Antibody variants against a bacterial HxlR-type protein

The surface this antibody Fv covers is mostly helical. It belongs to a bacterial HTH hxlR-type domain-containing protein and brings together two stretches of its chain: an earlier one that presents a histidine among charged side chains, and a later helix that offers serines, asparagines and acidic groups.

The target sequence: MGMGENKLPQCGVERFLLLLDGPWATLLVRELLHGPRRFTELRETLAGISAHTLTHRLRRFEAHGLVTRTAYAETPPRVVYELTDLGRSLSDVLNAMNAWGETIPDDRLERL

The starting Fv: VH: QVQLQESGPGLVKPSETLSLTCTVSGFSLKLAKIHWVRQAPGKGLEWLGVIASSGWTHYNTPFTSRLTISVDTSKNQFSLKLSSVTAADTAVYYCARERFDYFDHWGQGTLVTVSS VL: EIVLTQSPDFQSVTPKEKVTITCRASQSVYSNLHWYQQKPDQSPKLLIKHASNLASGIPSRFSGSGSGTDFTLTINSLEAEDAATYYCQQYLLYPFTFGQGTKLEIK

Predicted structure:
């Protein structure tokens, strides 16, 4: 069954992870849920994210159709990022993740 | 336990600046967001804006020119200033903690009356 | 701006009856709709989060349903203490908005 190794995963969780893997992906979606944001605004609310990491995540989100990037002709140019309809549909997934995470007691997390 | 408490003058003259403080305790301000909501007497709830503990803000559109929300994390205090007030700004003002995207704790509110 | 329209504005109800309050959004908010209860001279209190999830400490006679644009708050057996004003709130997009409120009185 090696012929299927290059095809896309059929499991929805694996398909999700192709789009939203790593420590910042879902938090970035969370910060974009409520409307367009500039790069610097995202860095302000995602405390500790590097410019490189944020740039890479936004590029991947744009490439996969989760985010649109709009550059307005100003001096300097004003660039905003906004979730697409597909990206915004992740709100229910984030709600479920949050609800589950809130049930985890602090002492279980301290063992990490 | 989570607590939020609004404070400030109850009476403000027209054209002056309304200034309120929300003092918080019982939770970490790391990545925290505090919202301000007001309610005119006998009316519904109106969202004014949000502040993250980083200082990032977003204001409801009608208030963008008059509203300033700020934070002093060393004092666990969030402040609201609304300039050029009129009688239409008479309301009970609430601060509320965001838990993810819902307001799970509200302060008790403070009435501000705008009158000569 | 997402407009939320509640129905009814006011309802006088008998204890033990079932009460239904609706909230309609001007565009889809998915499940990002919360319900708050406000008793006279008190701050609002979270009742239902994410359309259907009961908040901590809220009696099971309260339930919420819906997604997209049409949402319902149900009180299955009304108690006298449930006399209050009920607000829906959307959390999808800034500016966050509330419905105009539904006032329940007990006969």
């Amino acid at each position: 069954m090696g012929m299927g190794e290059n095809k896309l995963p059929q499991c929805g969780v694996e398909r999700f992870l192709l789009l939203l893997d790593g420590p910042w992906a879902t938090l970035l979606v969370r910060e974009l849920l409520h409307g367009p944001r500039r790069f610097t605004e995202l860095r302000e609310t995602l405390a500790g994210i590097s410019a490189h990491t944020l740039t890479h995540r936004l590029r991947r989100f744009e490439a996969h159709g989760l985010v649109t990037r709009t550059a307005y002709a100003e001096t300097p140019p004003r660039v905003v990022y906004e979730l697409t309809d597909l990206g915004r549909s992740l709100s229910d997934v984030l709600n479920a993740m949050n609800a589950w995470g809130e049930t985890i007691p602090d002492d279980r997390l301290e063992r990490l | 336990q989570v607590q939020l408490q609004e404070s400030g003058p109850g009476l403000v003259k027209p054209s002056e600046t309304l200034s309120l403080t929300c003092t918080v305790s019982g939770f970490s301000l790391k990545l925290a967001k505090i919202h301000w909501v007001r309610q005119a007497p006998g009316k519904g709830l109106e969202w004014l804006g949000v502040i993250a503990s980083s200082g990032w803000t977003h204001y409801n559109t009608p208030f963008t020119s008059r509203l300033t929300i700020s934070v002093d994390t060393s004092k666990n205090q969030f402040s609201l200033k609304l300039s050029s007030v009129t009688a239409a700004d008479t309301a009970v003002y609430y601060c509320a903690r965001e838990r993810f995207d819902y307001f799970d704790h509200w302060g008790q509110g403070t009435l501000v009356t705008v009158s000569s | 701006e997402i407009v939320l329209t509640q129905s009814p504005d006011f309802q006088s109800v008998t204890p033990k009856e079932k009460v239904t309050i609706t909230c309609r959004a001007s565009q889809s908010v998915y499940s990002n709709l919360h319900w708050y209860q406000q008793k006279p001279d008190q701050s609002p209190k979270l009742l239902i989060k994410h359309a259907s999830n009961l908040a901590s400490g809220i009696p099971s006679r309260f339930s919420g349903s819906g997604s997209g644009t049409d949402f319902t708050l149900t009180i299955n057996s009304l108690e006298a203490e449930d006399a209050a004003t009920y607000y829906c709130q959307q959390y999808l997009l800034y500016p966050f908005t509330f419905g105009q409120g539904t006032k329940l009185e007990i006969k």

Binder residues are marked HC for the heavy chain or LC for the light chain, and unmarked residues are the target's. Numbering runs sequentially along each chain, without an antibody scheme. All structures and outcomes here are computed predictions, with nothing measured.

Trial 1 is HC p.Trp56Phe in CDR-H2, where the tryptophan lies against Arg37, Glu41 and Thr45. From what the model says, the swap likely diminishes binding, so the starting design remains the incumbent. The variant cannot be placed reliably, which leaves the cause open.

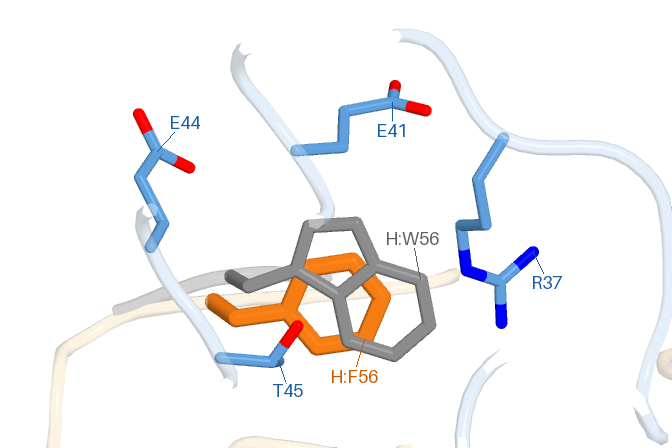
HC p.Trp56Phe, with the old side chain gray, the new one orange, and target Arg37, Glu41, Glu44 and Thr45 blue. These views use one predicted model apiece and draw its polar contacts as dashes; some don't hold up in repeat predictions, and the text doesn't count them.

Trial 2 is HC p.Tyr102Val/LC p.Tyr30Arg. The CDR-H3 tyrosine hydrogen-bonds to Glu102, and the CDR-L1 tyrosine rests on Arg88 and Ser89. Versus the incumbent, the pair is predicted to bind about equally well and is not kept. The valine finds no steady partner and HC Phe100 loses Leu94 and Asn95, while the arginine touches Ser89 and bonds to the Asp85 backbone. Gains and losses may cancel.

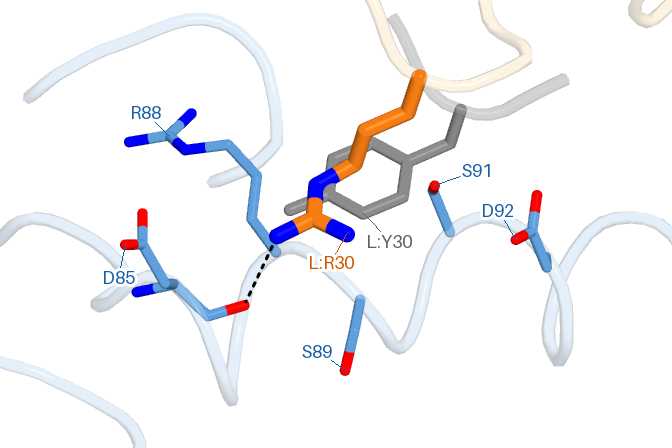
LC p.Tyr30Arg beside target Asp85, Arg88 and Ser89.

Trial 3, LC p.Leu93Met, replaces a CDR-L3 leucine that leans on His34. Following the swap, the modelled complex is about equally stable, and leucine stays. Methionine also meets His34, plausibly because it is similarly sized and nonpolar. Elsewhere, Arg30 gains a salt bridge to HC Glu98 but also a positively charged neighbour, HC Lys33.

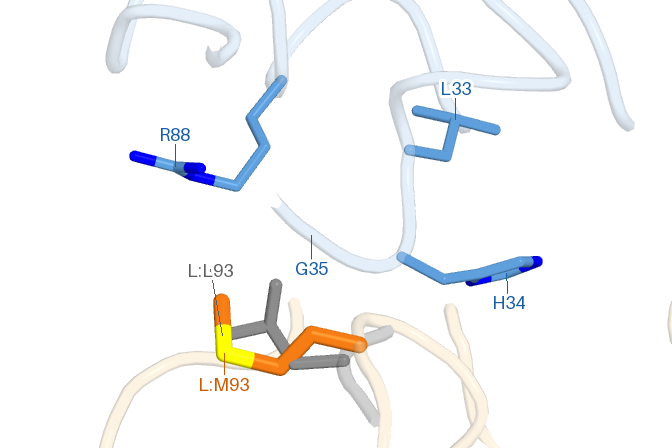
LC p.Leu93Met with target Leu33, His34, Gly35 and Arg88.

Trial 4 changes the same leucine against His34 with LC p.Leu93Trp. This sequence is predicted to bind far more loosely and is dropped. No dependable arrangement emerges, though the indole may simply be too bulky here.

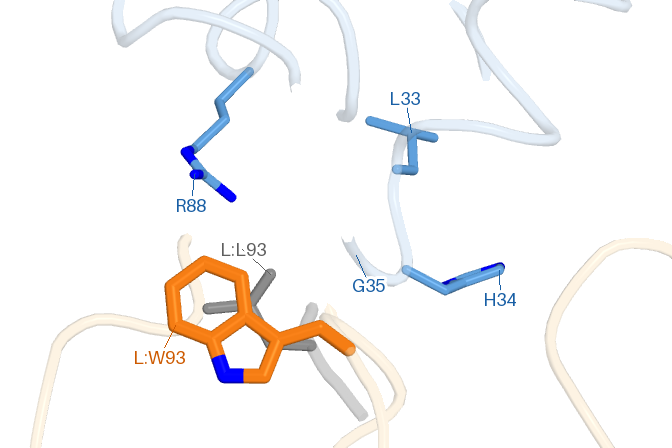
LC p.Leu93Trp with target Leu33, His34, Gly35 and Arg88.

Trial 5, HC p.Ser54Gly, removes a CDR-H2 hydroxyl bonded to the Glu44 backbone. Once it is introduced, the predicted interaction strengthens, and this variant becomes the incumbent. Glycine only grazes Glu44, but HC Leu31 now meets Leu46 and HC Ala52 meets Thr45. Losing the side chain may let the heavy chain settle closer. That apparently outweighs HC Lys33 nearing Arg30 and the loss of light-chain contacts with Arg88 and Asn95.

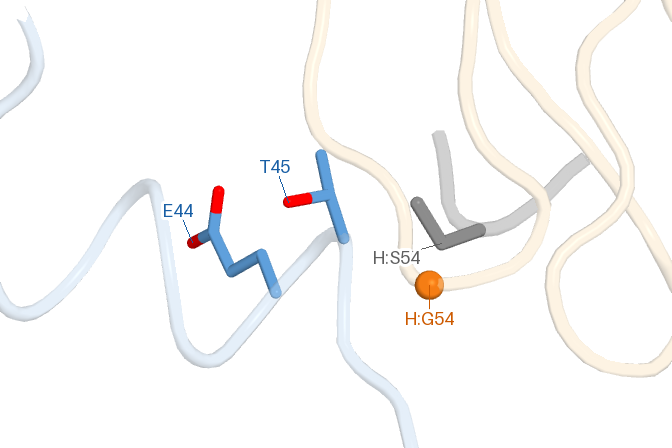
HC p.Ser54Gly beside target Glu44 and Thr45.

Trial 6 is HC p.Gly54Glu, at the glycine that just brushes Glu44. By the model's account, it likely diminishes binding greatly, so glycine stays. The geometry is uncertain, but crowding and repulsion from Glu44 are both plausible.

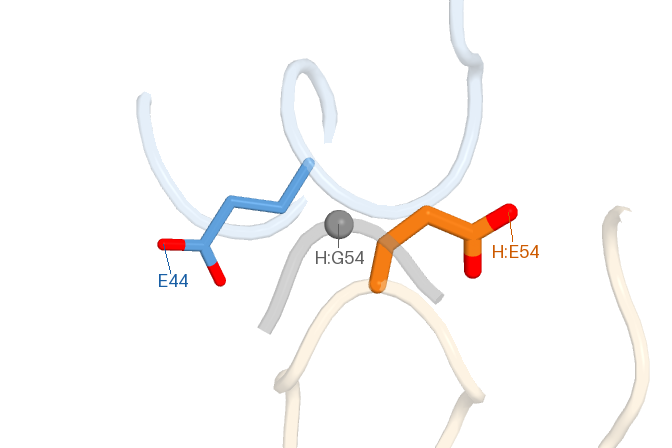
HC p.Gly54Glu beside target Glu44.

Trial 7 applies HC p.Trp56Phe to the current incumbent, whose tryptophan covers Arg37, Glu41, Glu44 and Thr45. Against that design, it is expected to bind about equally well and is not adopted. Phenylalanine covers the same residues, suggesting that one ring suffices here. LC Asn32 regains its bond to Asn95, while HC Asp101 lets go of His34 and LC His50 loses a bond to Asp92.

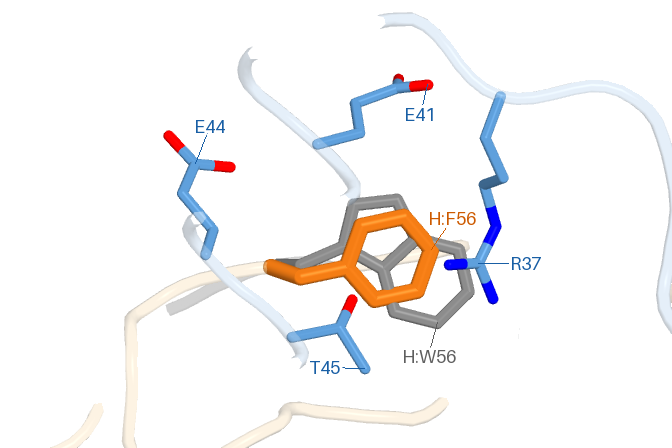
HC p.Trp56Phe with target Arg37, Glu41, Glu44 and Thr45.

Trial 8 is HC p.Gly54Arg/HC p.Asp101Arg. The glycine skims Glu44, and the CDR-H3 aspartate touches and hydrogen-bonds to His34. Following these swaps, the computed complex is far less stable, and both are discarded. There is no trustworthy structure to interpret, and either long cation could be responsible.

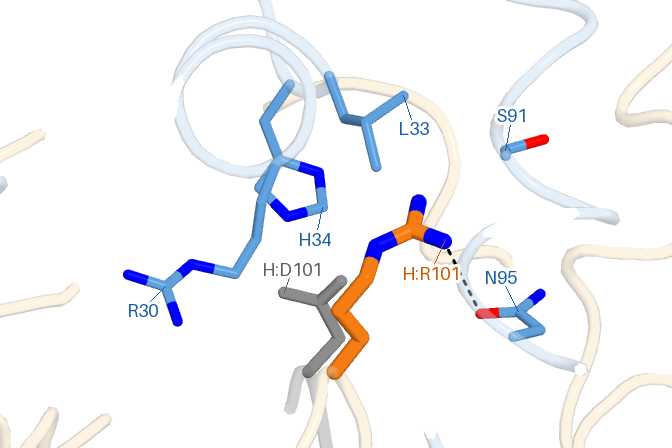
HC p.Asp101Arg among target Arg30, Leu33, His34, Ser91 and Asn95.

Trial 9 is HC p.Phe100Trp/LC p.Tyr91Gly. The CDR-H3 phenylalanine sits among Arg30, Leu94, Asn95 and Asn98, and the CDR-L3 tyrosine bonds to His34 through its own backbone. The sequence containing both is predicted to bind more tightly and becomes the incumbent. Tryptophan still lies against Arg30, Leu94 and Asn98, hydrogen-bonds to Asn95, and bonds through its backbone to Arg30. Glycine preserves the His34 bond. LC Tyr30 picks up Ser91 and LC Ser31 bonds to Asp92, while HC Trp56 loses Thr45 and HC Asp101 loses His34. The indole's hydrogen-bond donor is an attractive explanation, but neither swap is tested alone.

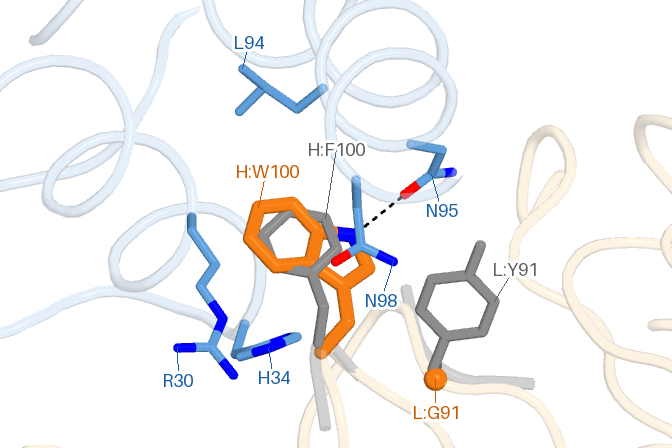
HC p.Phe100Trp/LC p.Tyr91Gly with target Arg30, His34, Leu94, Asn95 and Asn98.

Trial 10 returns to HC p.Trp56Phe, with the tryptophan now touching Arg37, Glu41 and Glu44. Once the swap is made, the modelled interaction strengthens, and it is carried forward. Phenylalanine holds those contacts and recovers Thr45. The same swap has now been unfavorable, neutral and favorable, so the better ring probably depends on how the surrounding loops sit.

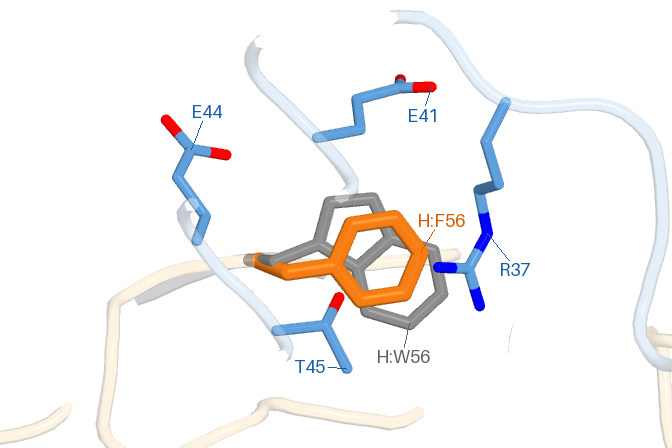
HC p.Trp56Phe beside target Arg37, Glu41, Glu44 and Thr45.

Trial 11, LC p.Leu93Asp, puts an acid where leucine rests on His34. From what the model says, it likely diminishes binding, and the incumbent stands. Aspartate forms a salt bridge with Arg88 but leaves His34. The ion pair seemingly cannot repay the lost nonpolar contact.

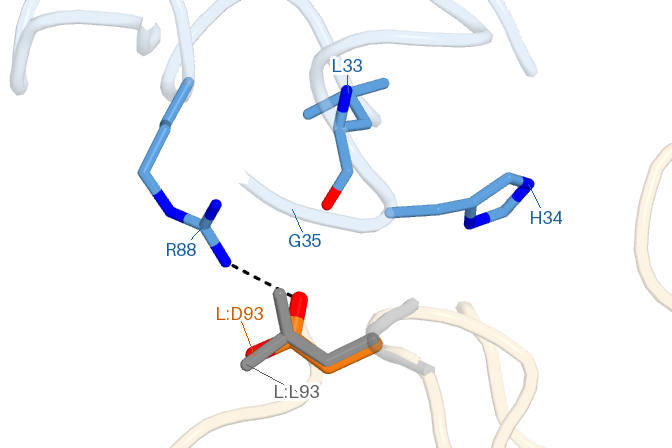
LC p.Leu93Asp with target Leu33, His34, Gly35 and Arg88.

Trial 12 is HC p.Leu31Phe in CDR-H1, where leucine contacts Leu46 and Ala47. Versus the incumbent, it is predicted to bind worse and is set aside. The ring keeps both partners and also reaches Trp24, so the contacts do not explain the decline.

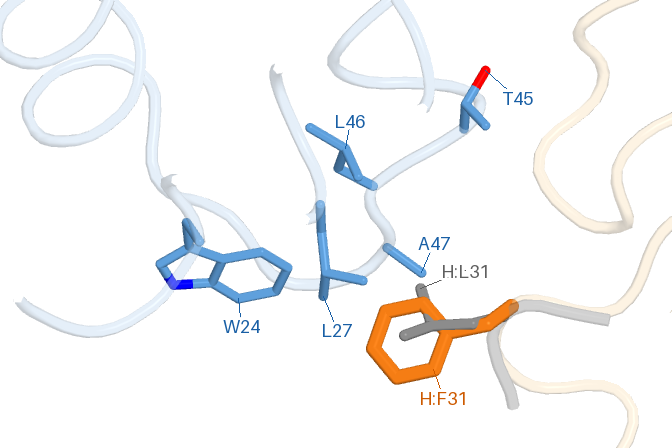
HC p.Leu31Phe near target Trp24, Leu46 and Ala47.

Trial 13, HC p.Phe56Tyr, adds a hydroxyl to the ring spanning Arg37, Glu41, Glu44 and Thr45. Following it, the predicted complex is about as stable, and phenylalanine remains. Tyrosine keeps that footprint and hydrogen-bonds to Arg37, perhaps gaining only what it costs to take the hydroxyl out of water.

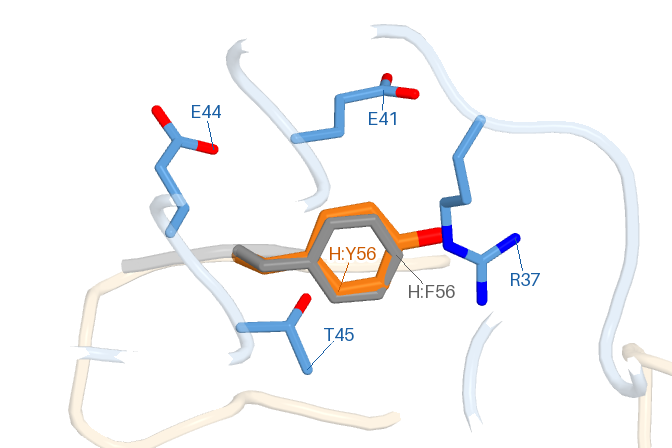
HC p.Phe56Tyr with target Arg37, Glu41, Glu44 and Thr45.

Trial 14, HC p.Phe56Asn/LC p.Tyr30His, replaces that same ring along with the tyrosine lying on Arg88 and Ser91. This sequence is expected to bind more loosely and is not kept. Asparagine touches Glu41 and Glu44 and bonds to Thr45 but misses Arg37, while histidine retains only Ser91. Each smaller residue gives up contact with an arginine, and either loss could matter.

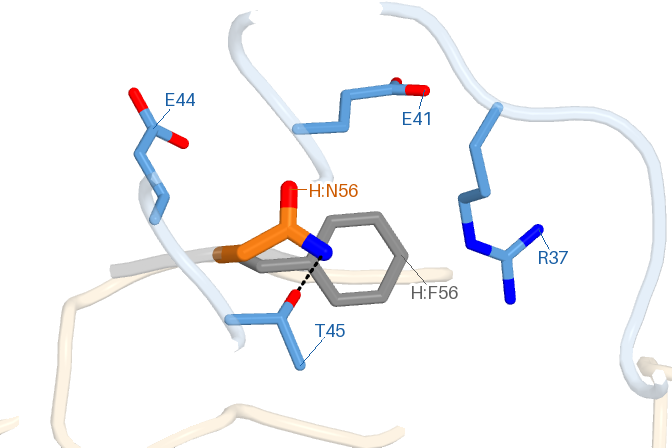
HC p.Phe56Asn with target Arg37, Glu41, Glu44 and Thr45.

Trial 15 is HC p.Phe56Lys, again at the ring over Arg37, Glu41, Glu44 and Thr45. Once it is introduced, the computed interaction weakens sharply, and the ring stays. The binding geometry is unresolved. Despite the nearby glutamates, lysine offers no flat face and may be repelled by Arg37.

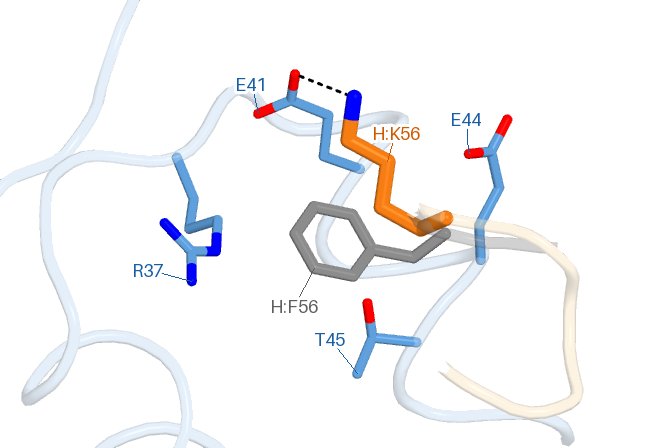
HC p.Phe56Lys with target Arg37, Glu41, Glu44 and Thr45.

Trial 16, LC p.Leu93Asn, exchanges the leucine on His34 for a neutral amide. According to the model, this likely diminishes binding, so leucine is retained. Asparagine scarcely reaches Leu33 and His34, consistent with a need for nonpolar contact here.

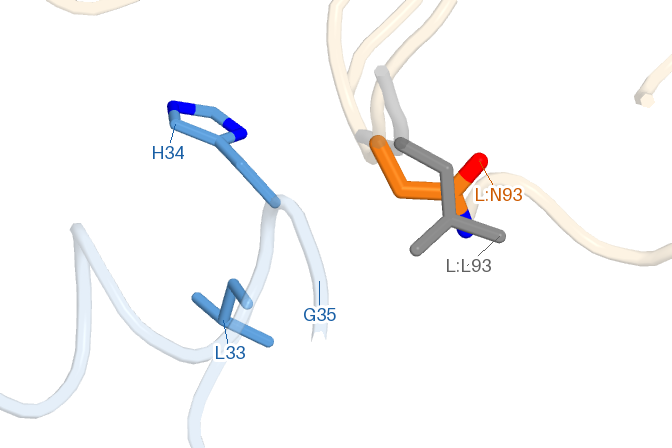
LC p.Leu93Asn beside target Leu33, His34 and Gly35.

Trial 17 is HC p.Gly54Phe, where glycine makes glancing contact with Glu44 and Ala47. Compared with the incumbent, it is predicted to bind far worse and is dropped. The ring lies against both residues, so its contacts alone do not explain the result. Its bulk may prevent the close approach that glycine seems to allow.

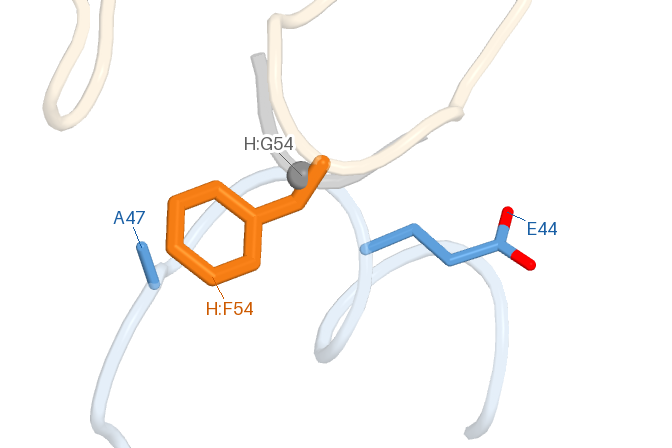
HC p.Gly54Phe beside target Glu44 and Ala47.

Trial 18 is LC p.Ser31His in CDR-L1. The serine hydrogen-bonds to Asp92 and Asn95, and its backbone also bonds to Asp92. Following the swap, the modelled complex is less stable, and serine stays. Histidine presses against Asp92 and keeps those bonds but loses Asn95, suggesting that a small hydroxyl bridges the pair better.

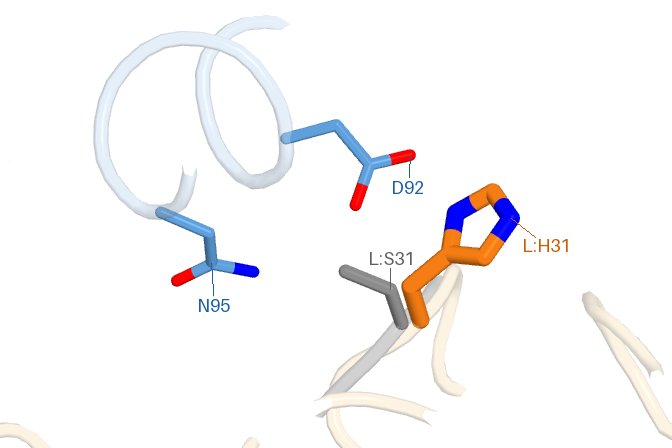
LC p.Ser31His beside target Asp92 and Asn95.

The best design overall is the incumbent from trial 10, carrying HC p.Ser54Gly/HC p.Trp56Phe/HC p.Phe100Trp/LC p.Tyr91Gly. It is predicted to bind far better than the start, and its interface is modelled with confidence.

Its sequence: VH: QVQLQESGPGLVKPSETLSLTCTVSGFSLKLAKIHWVRQAPGKGLEWLGVIASGGFTHYNTPFTSRLTISVDTSKNQFSLKLSSVTAADTAVYYCARERWDYFDHWGQGTLVTVSS VL: EIVLTQSPDFQSVTPKEKVTITCRASQSVYSNLHWYQQKPDQSPKLLIKHASNLASGIPSRFSGSGSGTDFTLTINSLEAEDAATYYCQQGLLYPFTFGQGTKLEIK

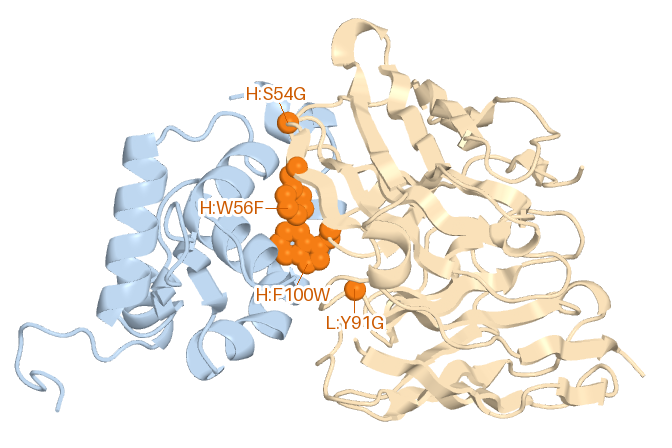
The whole final complex, with the target pale blue, the binder pale orange, and side chains that differ from the start as orange spheres.

On the heavy chain, the predictions favor two aromatic anchors. One is HC Trp100 among Arg30, Leu94, Asn95 and Asn98, tested only alongside LC Gly91. The other is phenylalanine or tyrosine at HC 56, across Arg37, Glu41, Glu44 and Thr45, with any advantage over tryptophan depending on the other swaps. HC 54 does best as glycine, and HC 31 prefers leucine to phenylalanine.

On the light chain, they favor leucine or methionine at LC 93 against His34, which LC Leu92, LC Tyr94 and LC Phe96 also hold, and serine at LC 31 between Asp92 and Asn95. Salt bridges from HC Lys33 to Glu31, HC Glu98 to Arg30 and LC Lys49 to Glu102 accompany these contacts, though no trial tests them. The predictions argue against bulk at HC 54, lysine at HC 56, and tryptophan or short polar side chains at LC 93, even where such a swap brings a new contact.